A nanobody against a helical surface of a hemerythrin-like protein

A helical surface that mixes small hydrophobic side chains with charged ones poses a chemical problem: a binder must cover the nonpolar groups without stranding the charges away from water or a polar partner. The target here, a hemerythrin-like domain-containing protein from Rhodospirillales, presented such a surface to a nanobody (VHH). All structures and binding outcomes below were predicted by computation, and none came from an assay.

Target sequence: MIAIWDTRFSVGNALADAEHRQVISILNEIDVACRVGAPPEVMGKALESLAQSIDAHFAHDTPPRSDHLAIAASARRLLEAWRSGTPNALERRVLVNLARRWIDHMGRQEAAQPSQRMAG

Starting nanobody: QVQLQESGGGLVQPGGSLRLSCAASGFTLGPGLTSWVRQAPGEGREWVSSISGFLGILYYADSVKGRFTIARDNVKNTLYLLMDSLKSDDTAVYYCARGGWDRDDGGNLYWGQGTQVTVSS

Predicted structure:
């Protein structure tokens, strides 16, 4: 519901595509967990995995990109807000906004040459 | 034709056991989050248990921990809930639910029709 993998998101690199799909899958698990009324522990485990997956995906940027750092920082802020019990930390609107930023990231990589992700 | 079909409910005495099944057709259950949710008469829905194939984690509500076991059989494309030491408070209609993240249908949450579990002395 939050995001669906679409073959148009492919950047022509299987490893990058797998990393992109992993983040989409975790965002959707958080959405499902919220909609079925799962307890905070379920969301916490998924948020830890989300933040780590996004960090790992951008870990080899050279030089670091500010738009990528902003996405990674947003995922970490969401995890920290959840851990500190911030009210409405996992509002559906928050998850949709993070998913949209992830989709925009994938679209930018599609527009660039596929090899540029590995060089940049 | 995505369908979830629950079965295995019935009438049992307190302390009894049941195995619920949720057979999926039209899609593969794994690796997404798949859940059991129950609804007692006159009550709201209560989350019972979830399995994440992606994270490799099993989750249980405190009220069923130690008594219920969630499992998934990928060969049969079926989710199970093994219920032991049943109590009258477990009386409910039990539903399975799964997100549609791997389908181009707007990411719907799919629910089965439910199976009735009645625990009475």
């Amino acid at each position: 519901m939050i995001a669906i993998w679409d073959t148009r998101f492919s950047v022509g690199n299987a490893l990058a595509d797998a990393e992109h799909r992993q983040v989409i899958s975790i965002l959707n698990e958080i959405d499902v967990a919220c909609r079925v009324g799962a307890p905070p522990e379920v969301m916490g485990k998924a948020l830890e995995s989300l933040a780590q997956s996004i960090d790992a995906h951008f870990a080899h940027d050279t030089p670091p990109r500010s738009d990528h750092l902003a996405i990674a920082a947003s995922a970490r802020r969401l995890l920290e807000a959840w851990r500190s019990g911030t009210p409405n930390a996992l509002e559906r609107r928050v998850l949709v906004n993070l998913a949209r930023r992830w989709i925009d990231h994938m679209g930018r990589q599609e527009a660039a040459q596929p090899s540029q992700r590995m060089a940049g | 034709q995505v369908q979830l079909q629950e079965s295995g409910g019935g009438l049992v005495q307190p302390g009894g056991s049941l195995r619920l099944s949720c057979a999926a057709s039209g899609f593969t259950l794994g690796p997404g989050l798949t859940s059991w949710v129950r609804q007692a008469p006159g009550e709201g829905r209560e989350w019972v248990s979830s399995i994440s194939g992606f994270l490799g984690i099993l989750y249980y509500a405190d009220s069923v921990k130690g008594r219920f076991t969630i499992a998934r059989d990928n060969v049969k494309n079926t989710l199970y809930l093994l219920m032991d030491s049943l109590k009258s408070d477990d009386t409910a209609v039990y539903y399975c639910a799964r997100g549609g993240w791997d389908r181009d249908d707007g990411g719907n949450l799919y629910w089965g029709q439910g199976t009735q579990v009645t625990v009475s002395s």

Residues are numbered sequentially along each chain, without an antibody numbering scheme. In the starting model, the nanobody met the target through all three complementarity-determining regions (CDRs) and its framework residues W47 and W111. Each variant was made from the best nanobody so far, termed the reference, and compared with it. Mutations were carried forward only where stated.

1. The CDR2 mutation I57->P pushed predicted binding sharply downward. I57 had rested against target K45, whereas the variant could not be placed reliably. Proline restricts the backbone and lacks an amide hydrogen, so it may have distorted CDR2.

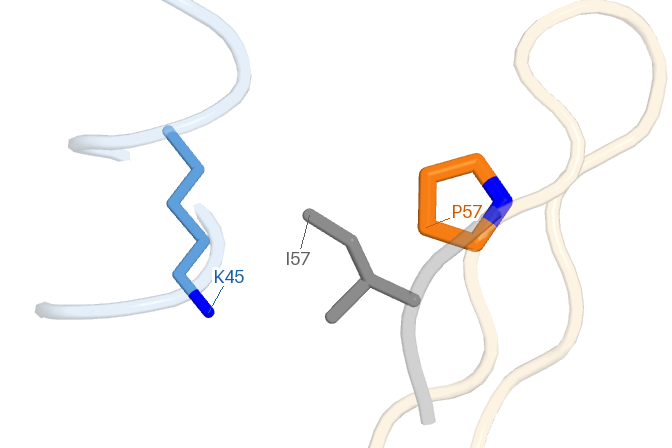
I57->P beside target K45, with the old side chain in gray, the new one in orange and target residues in blue. Throughout, dashed lines are the polar contacts of just the one model drawn; the description keeps to bonds found in a majority of the models.

2. Pairing S52->Y in CDR2 with G107->V in CDR3 gave a far lower predicted affinity. S52 had formed a hydrogen bond with target E29, and G107 a backbone-to-backbone one with target M1. No dependable complex emerged, and the effects of the two mutations could not be separated.

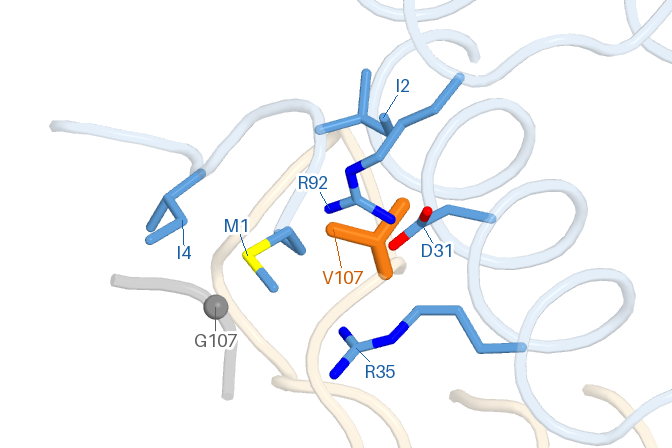
G107->V, laid onto the earlier design's pose, with target M1, I4, D31 and R35.

3. The complex bearing G106->E in CDR3 was predicted to be about as tight as the reference. G106 had only grazed target M1 and I4, and the glutamate found no lasting partner, probably leaving its charge in solvent.

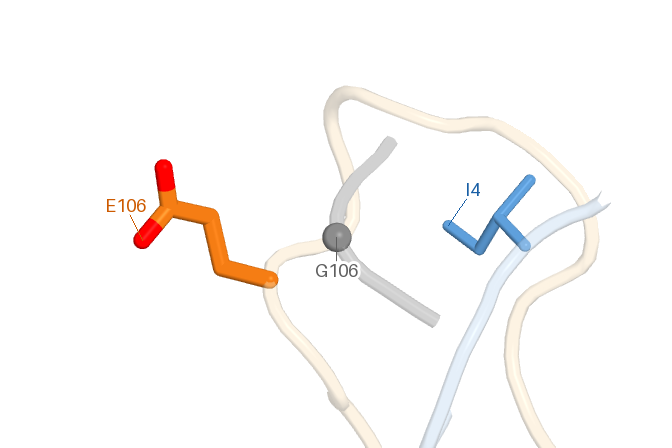
G106->E with target I4.

4. When L33->H was introduced into CDR1, modelled binding was greatly weakened. L33 had lain against target E29, V32 and A33, and the variant had no well-defined position. A flat, polar imidazole was probably a poor match for this largely aliphatic patch.

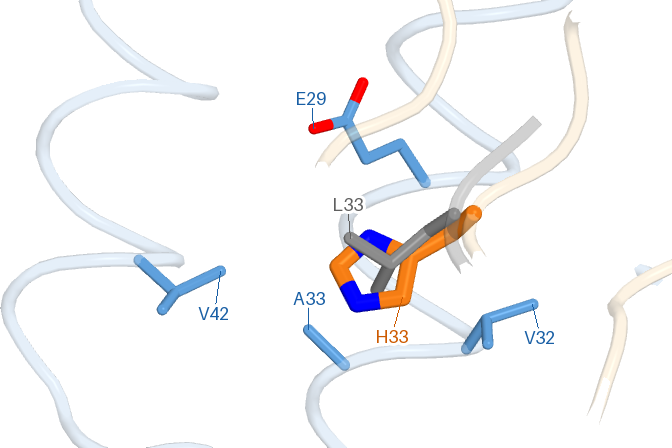
L33->H with target E29, V32, A33 and V42.

5. The mutation S52->R drove computed binding steeply down. The serine had been hydrogen-bonded to target E29, and although arginine can pair with glutamate, no credible arrangement was found. The site seemingly had room for a short donor but not a long one.

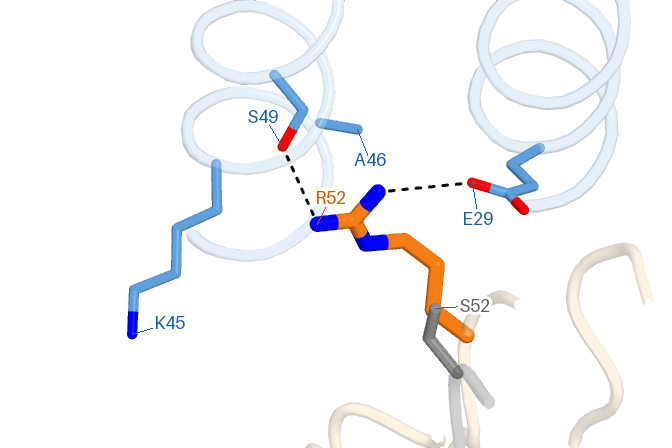
S52->R with target E29, K45, A46 and S49.

6. For L109->Y in CDR3, predicted affinity registered far below the reference. Leucine had packed against target R35 and V36, while the tyrosine variant could not be positioned with confidence. Its longer, rigid side chain may not have fitted the same space.

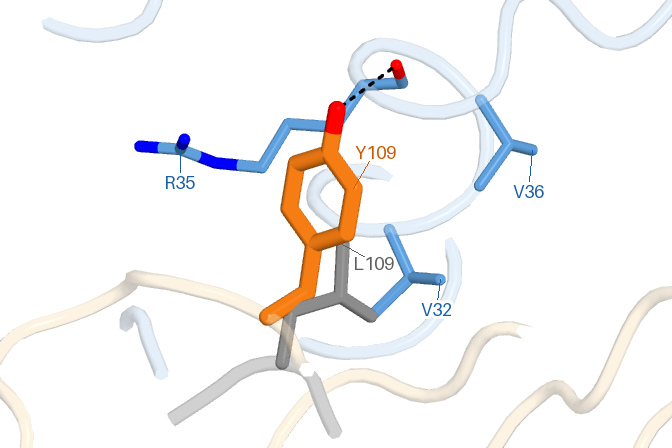
L109->Y with target V32, R35 and V36.

7. With S35->M in CDR1, the complex was expected to be much looser. S35 had only brushed target V36, and the variant yielded no trustworthy geometry. That light contact apparently did not signify a cavity large enough for methionine.

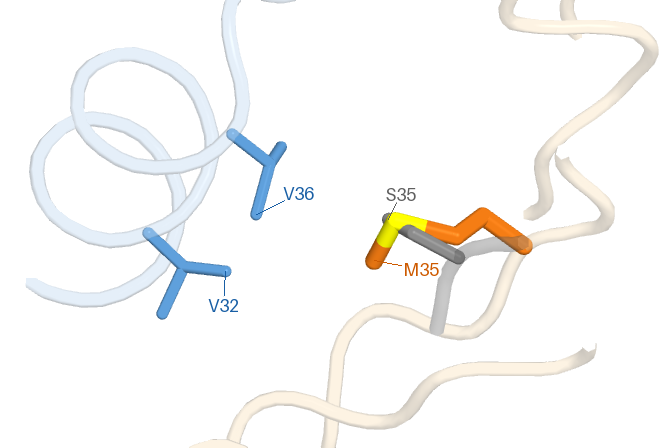
S35->M with target V32 and V36.

8. Introducing G107->Y left predicted binding essentially unchanged. The backbone hydrogen bond to target M1 gave way to tyrosine packing against target N28 and V32, and binder W101 gained contact with target I4. These changes may have offset one another. Such tolerance of bulk suggested, without proving it, that S52->Y had been the more damaging mutation in variant 2.

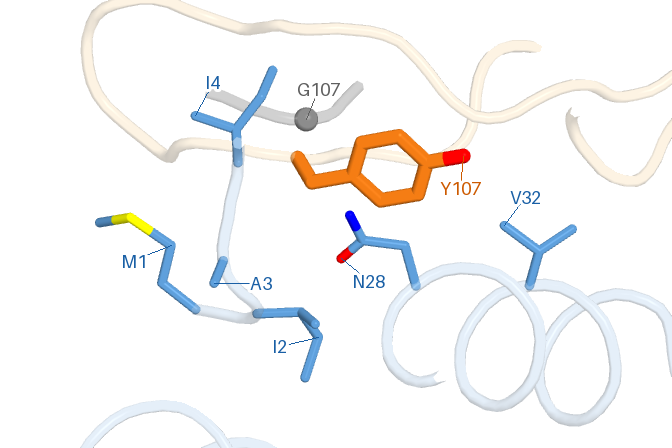
G107->Y with target M1, I4, N28 and V32.

9. The CDR2 mutation Y59->L sent modelled binding far downward. Tyrosine had covered target E41 and V42, and with leucine the binding mode became uncertain. Hydrophobicity alone seemed insufficient, perhaps because the ring's reach or its hydroxyl suited this partly charged surface.

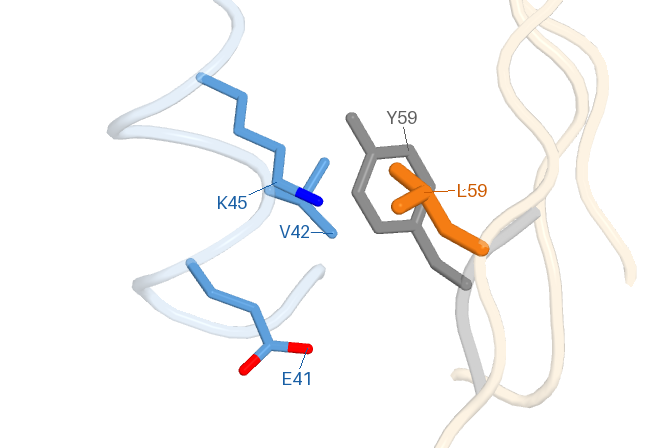
Y59->L with target E41, V42 and K45.

10. The computed affinity of the CDR3 variant G99->V fell markedly. G99 had made marginal contact with target V32, and no reliable complex was obtained with valine. The contact explained little, but a branched side chain could have crowded the base of the loop or altered its conformation.

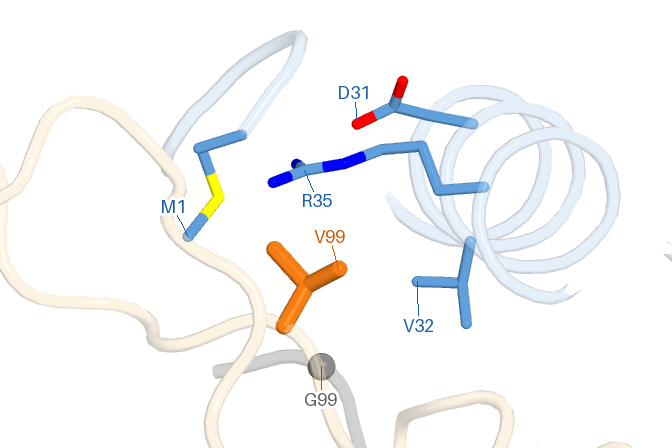
G99->V with target M1, D31, V32 and R35.

11. The complex carrying both L33->I and S35->R was predicted to be far looser. L33 had contacted target E29, V32 and A33, with S35 at the edge of target V36, but the variant found no convincing placement. Crowding by arginine would be consistent with the methionine result, although the altered branching at position 33 could also have contributed.

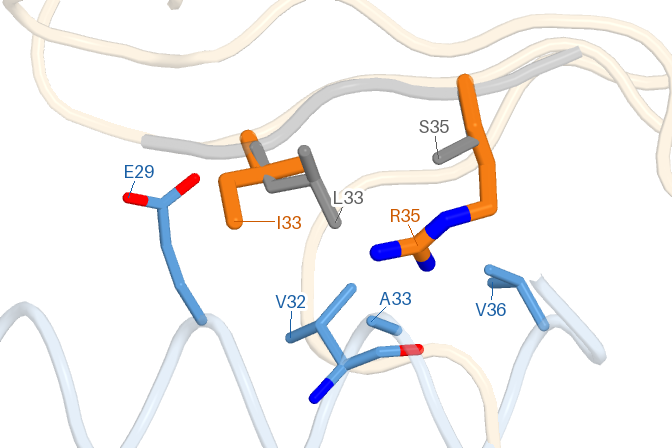
L33->I and S35->R, laid onto the earlier design's pose, with target E29, V32, A33 and V36.

12. When W101->Y and D105->G were introduced together into CDR3, predicted binding improved, and this variant became the reference. W101 had skimmed target I4, W5, R21, S25 and N28, whereas Y101 settled against target M1. D105 had lightly touched target I4, and G105 made no persistent contact. The smaller ring may have seated better, or glycine may have relaxed the loop, but neither mutation was tested alone.

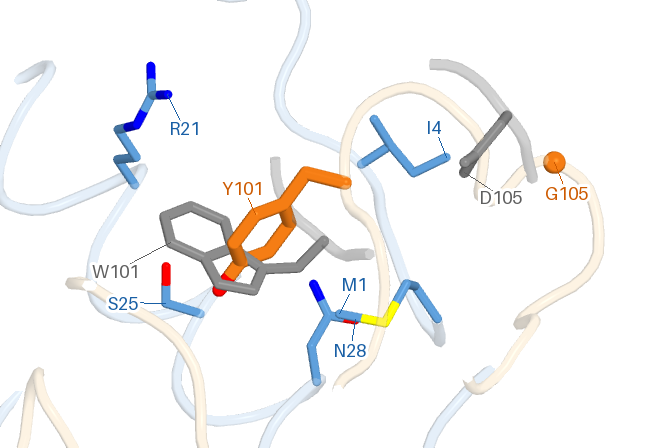
W101->Y and D105->G with target M1, I4, R21, S25 and N28.

13. The mutation S35->A moved predicted binding downward. In the new reference S35 packed against target V36, and alanine did likewise, so the local contact did not explain the loss. In CDR2, the backbones of G53 and F54 gained hydrogen bonds to target E29, and F54 exchanged target S25 for I26. Meanwhile, binder L55 and I57 lost contact with target A46 and K45, respectively. The serine hydroxyl may therefore have helped position the neighbouring structure.

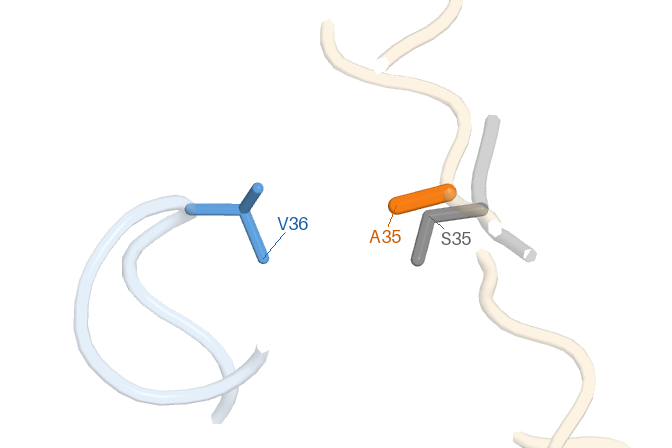
S35->A with target V36.

14. With F54->A in CDR2, predicted affinity rose, and the mutation was carried into a new reference. F54 had leaned on target S25. A54 packed against target S25, I26 and E29, and its backbone formed hydrogen bonds with target Q22 and E29. The binder's G53 backbone also bonded to target E29, while I57 and Y101 lost their contacts with target K45 and M1. Removing the ring probably let the loop lie closer to the helix. Because similar bonds to E29 had appeared in variant 13, the gain more plausibly reflected the whole fit than those bonds alone.

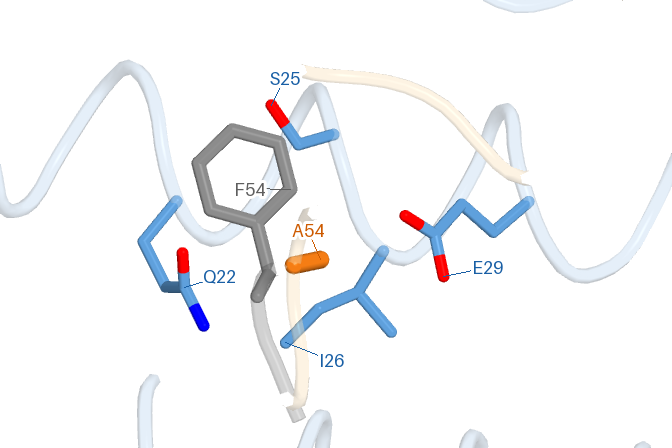
F54->A with target Q22, S25, I26 and E29.

15. The complex bearing L33->V and A54->H was expected to be much less tight than the reference. L33 had covered target E29, V32 and A33, and A54 had nestled among target Q22, S25, I26 and E29. The variant could not be located with any certainty. Valine may have been too short, histidine may have restored unwanted bulk, or both.

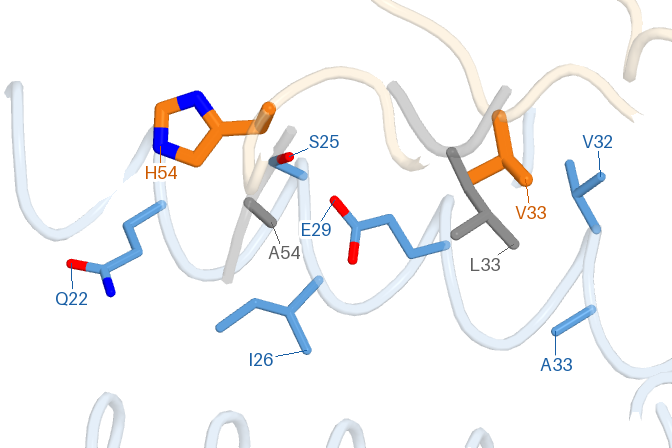
A54->H and L33->V with target Q22, S25, I26, E29, V32 and A33.

16. When L33->I was combined with S35->G, modelled binding was severely weakened. The nanobody shifted: I33 only grazed target V32, V36, A38, P39 and V42, in place of leucine's firmer packing, and G35 lost hold of target V36. Binder W47 parted from target G37 and A38, and A54 lost its bond to target Q22. New contacts from binder P31 to target N28 and E29, and from binder L55 to E29, evidently did not compensate. Positions 33 and 35 may together have set the binder's orientation.

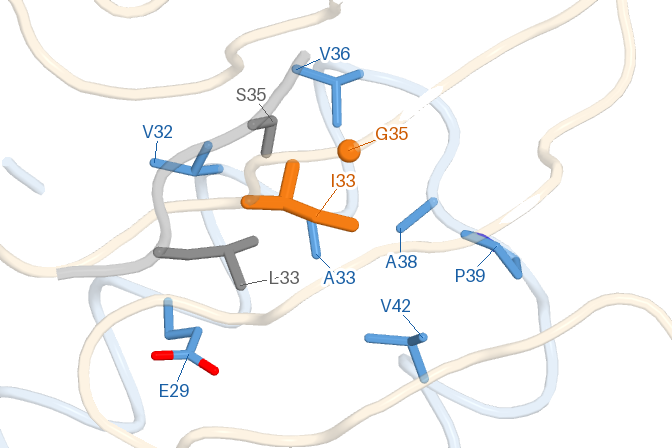
L33->I and S35->G with target E29, V32, A33, V36, A38, P39 and V42.

17. The mutation G106->K moved predicted binding in neither direction appreciably. Glycine had scarcely reached target M1, and lysine formed no stable contact. Since glutamate had been equally neutral, this position probably faced solvent.

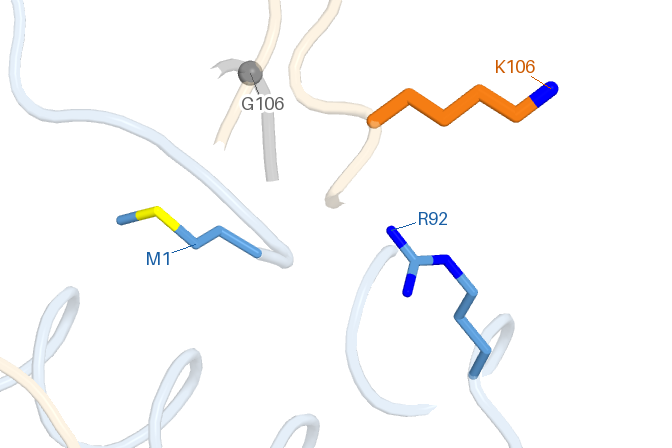
G106->K, with the old binder laid onto the new pose, alongside target M1 and R92.

18. The combination of L55->Q and G107->D had a far lower computed affinity. L55 had packed against target I26, A46 and S49, and the G107 backbone had by then bonded to target R35. No secure binding mode was found. A polar amide may have suited the leucine's mostly nonpolar site poorly, but the earlier tolerance of tyrosine at position 107 did not exclude harm from aspartate.

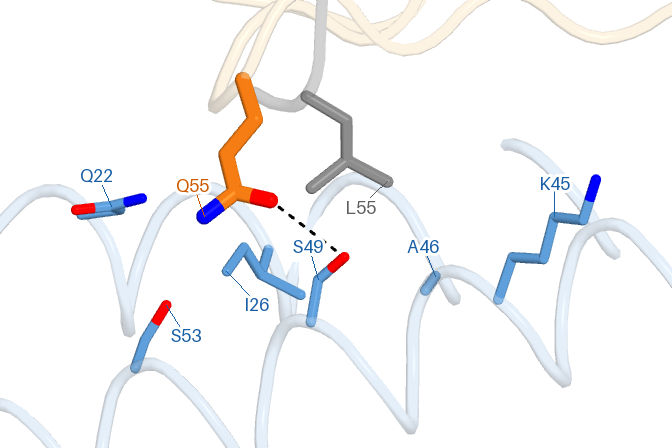
L55->Q with target Q22, I26, K45, A46, S49 and S53.

The best design was variant 14, which carried F54->A, W101->Y and D105->G. It was predicted to bind far better than the starting nanobody, and its interface was modelled with confidence.

Final nanobody: QVQLQESGGGLVQPGGSLRLSCAASGFTLGPGLTSWVRQAPGEGREWVSSISGALGILYYADSVKGRFTIARDNVKNTLYLLMDSLKSDDTAVYYCARGGYDRDGGGNLYWGQGTQVTVSS

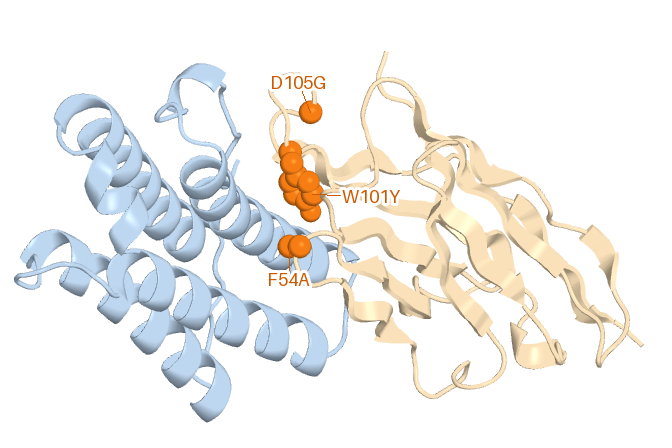
The whole final complex, with the target in pale blue, the binder in pale orange and the side chains that differ from the start as orange spheres.

Taken together, the predictions favored a binder that met target E29 with short polar groups and covered the surrounding surface with closely fitted hydrophobic ones. In CDR2, this meant serine at 52, backbone hydrogen bonds from G53 and A54, and a small side chain at 54. Around them, the models favored leucine at 33 against target V32 and A33, leucine at 55 against target I26 and A46, and tyrosine at 59 against target V42 and K45. Binder S35, L109 and W111 surrounded target V36, while binder W47 covered the target loop from G37 to P39, although neither tryptophan was varied.

In CDR3, Y101 and G105 were favored as a pair, while either charge at 106 and tyrosine at 107 were tolerated without benefit. The predictions disfavored proline at 57, valine at 99, large side chains at 35 or 52, loss of the hydroxyl at 35, rings in place of L33 or L109, and leucine in place of Y59. No added bulk improved modelled binding, and this surface appeared to reward a close approach by the binder's backbone.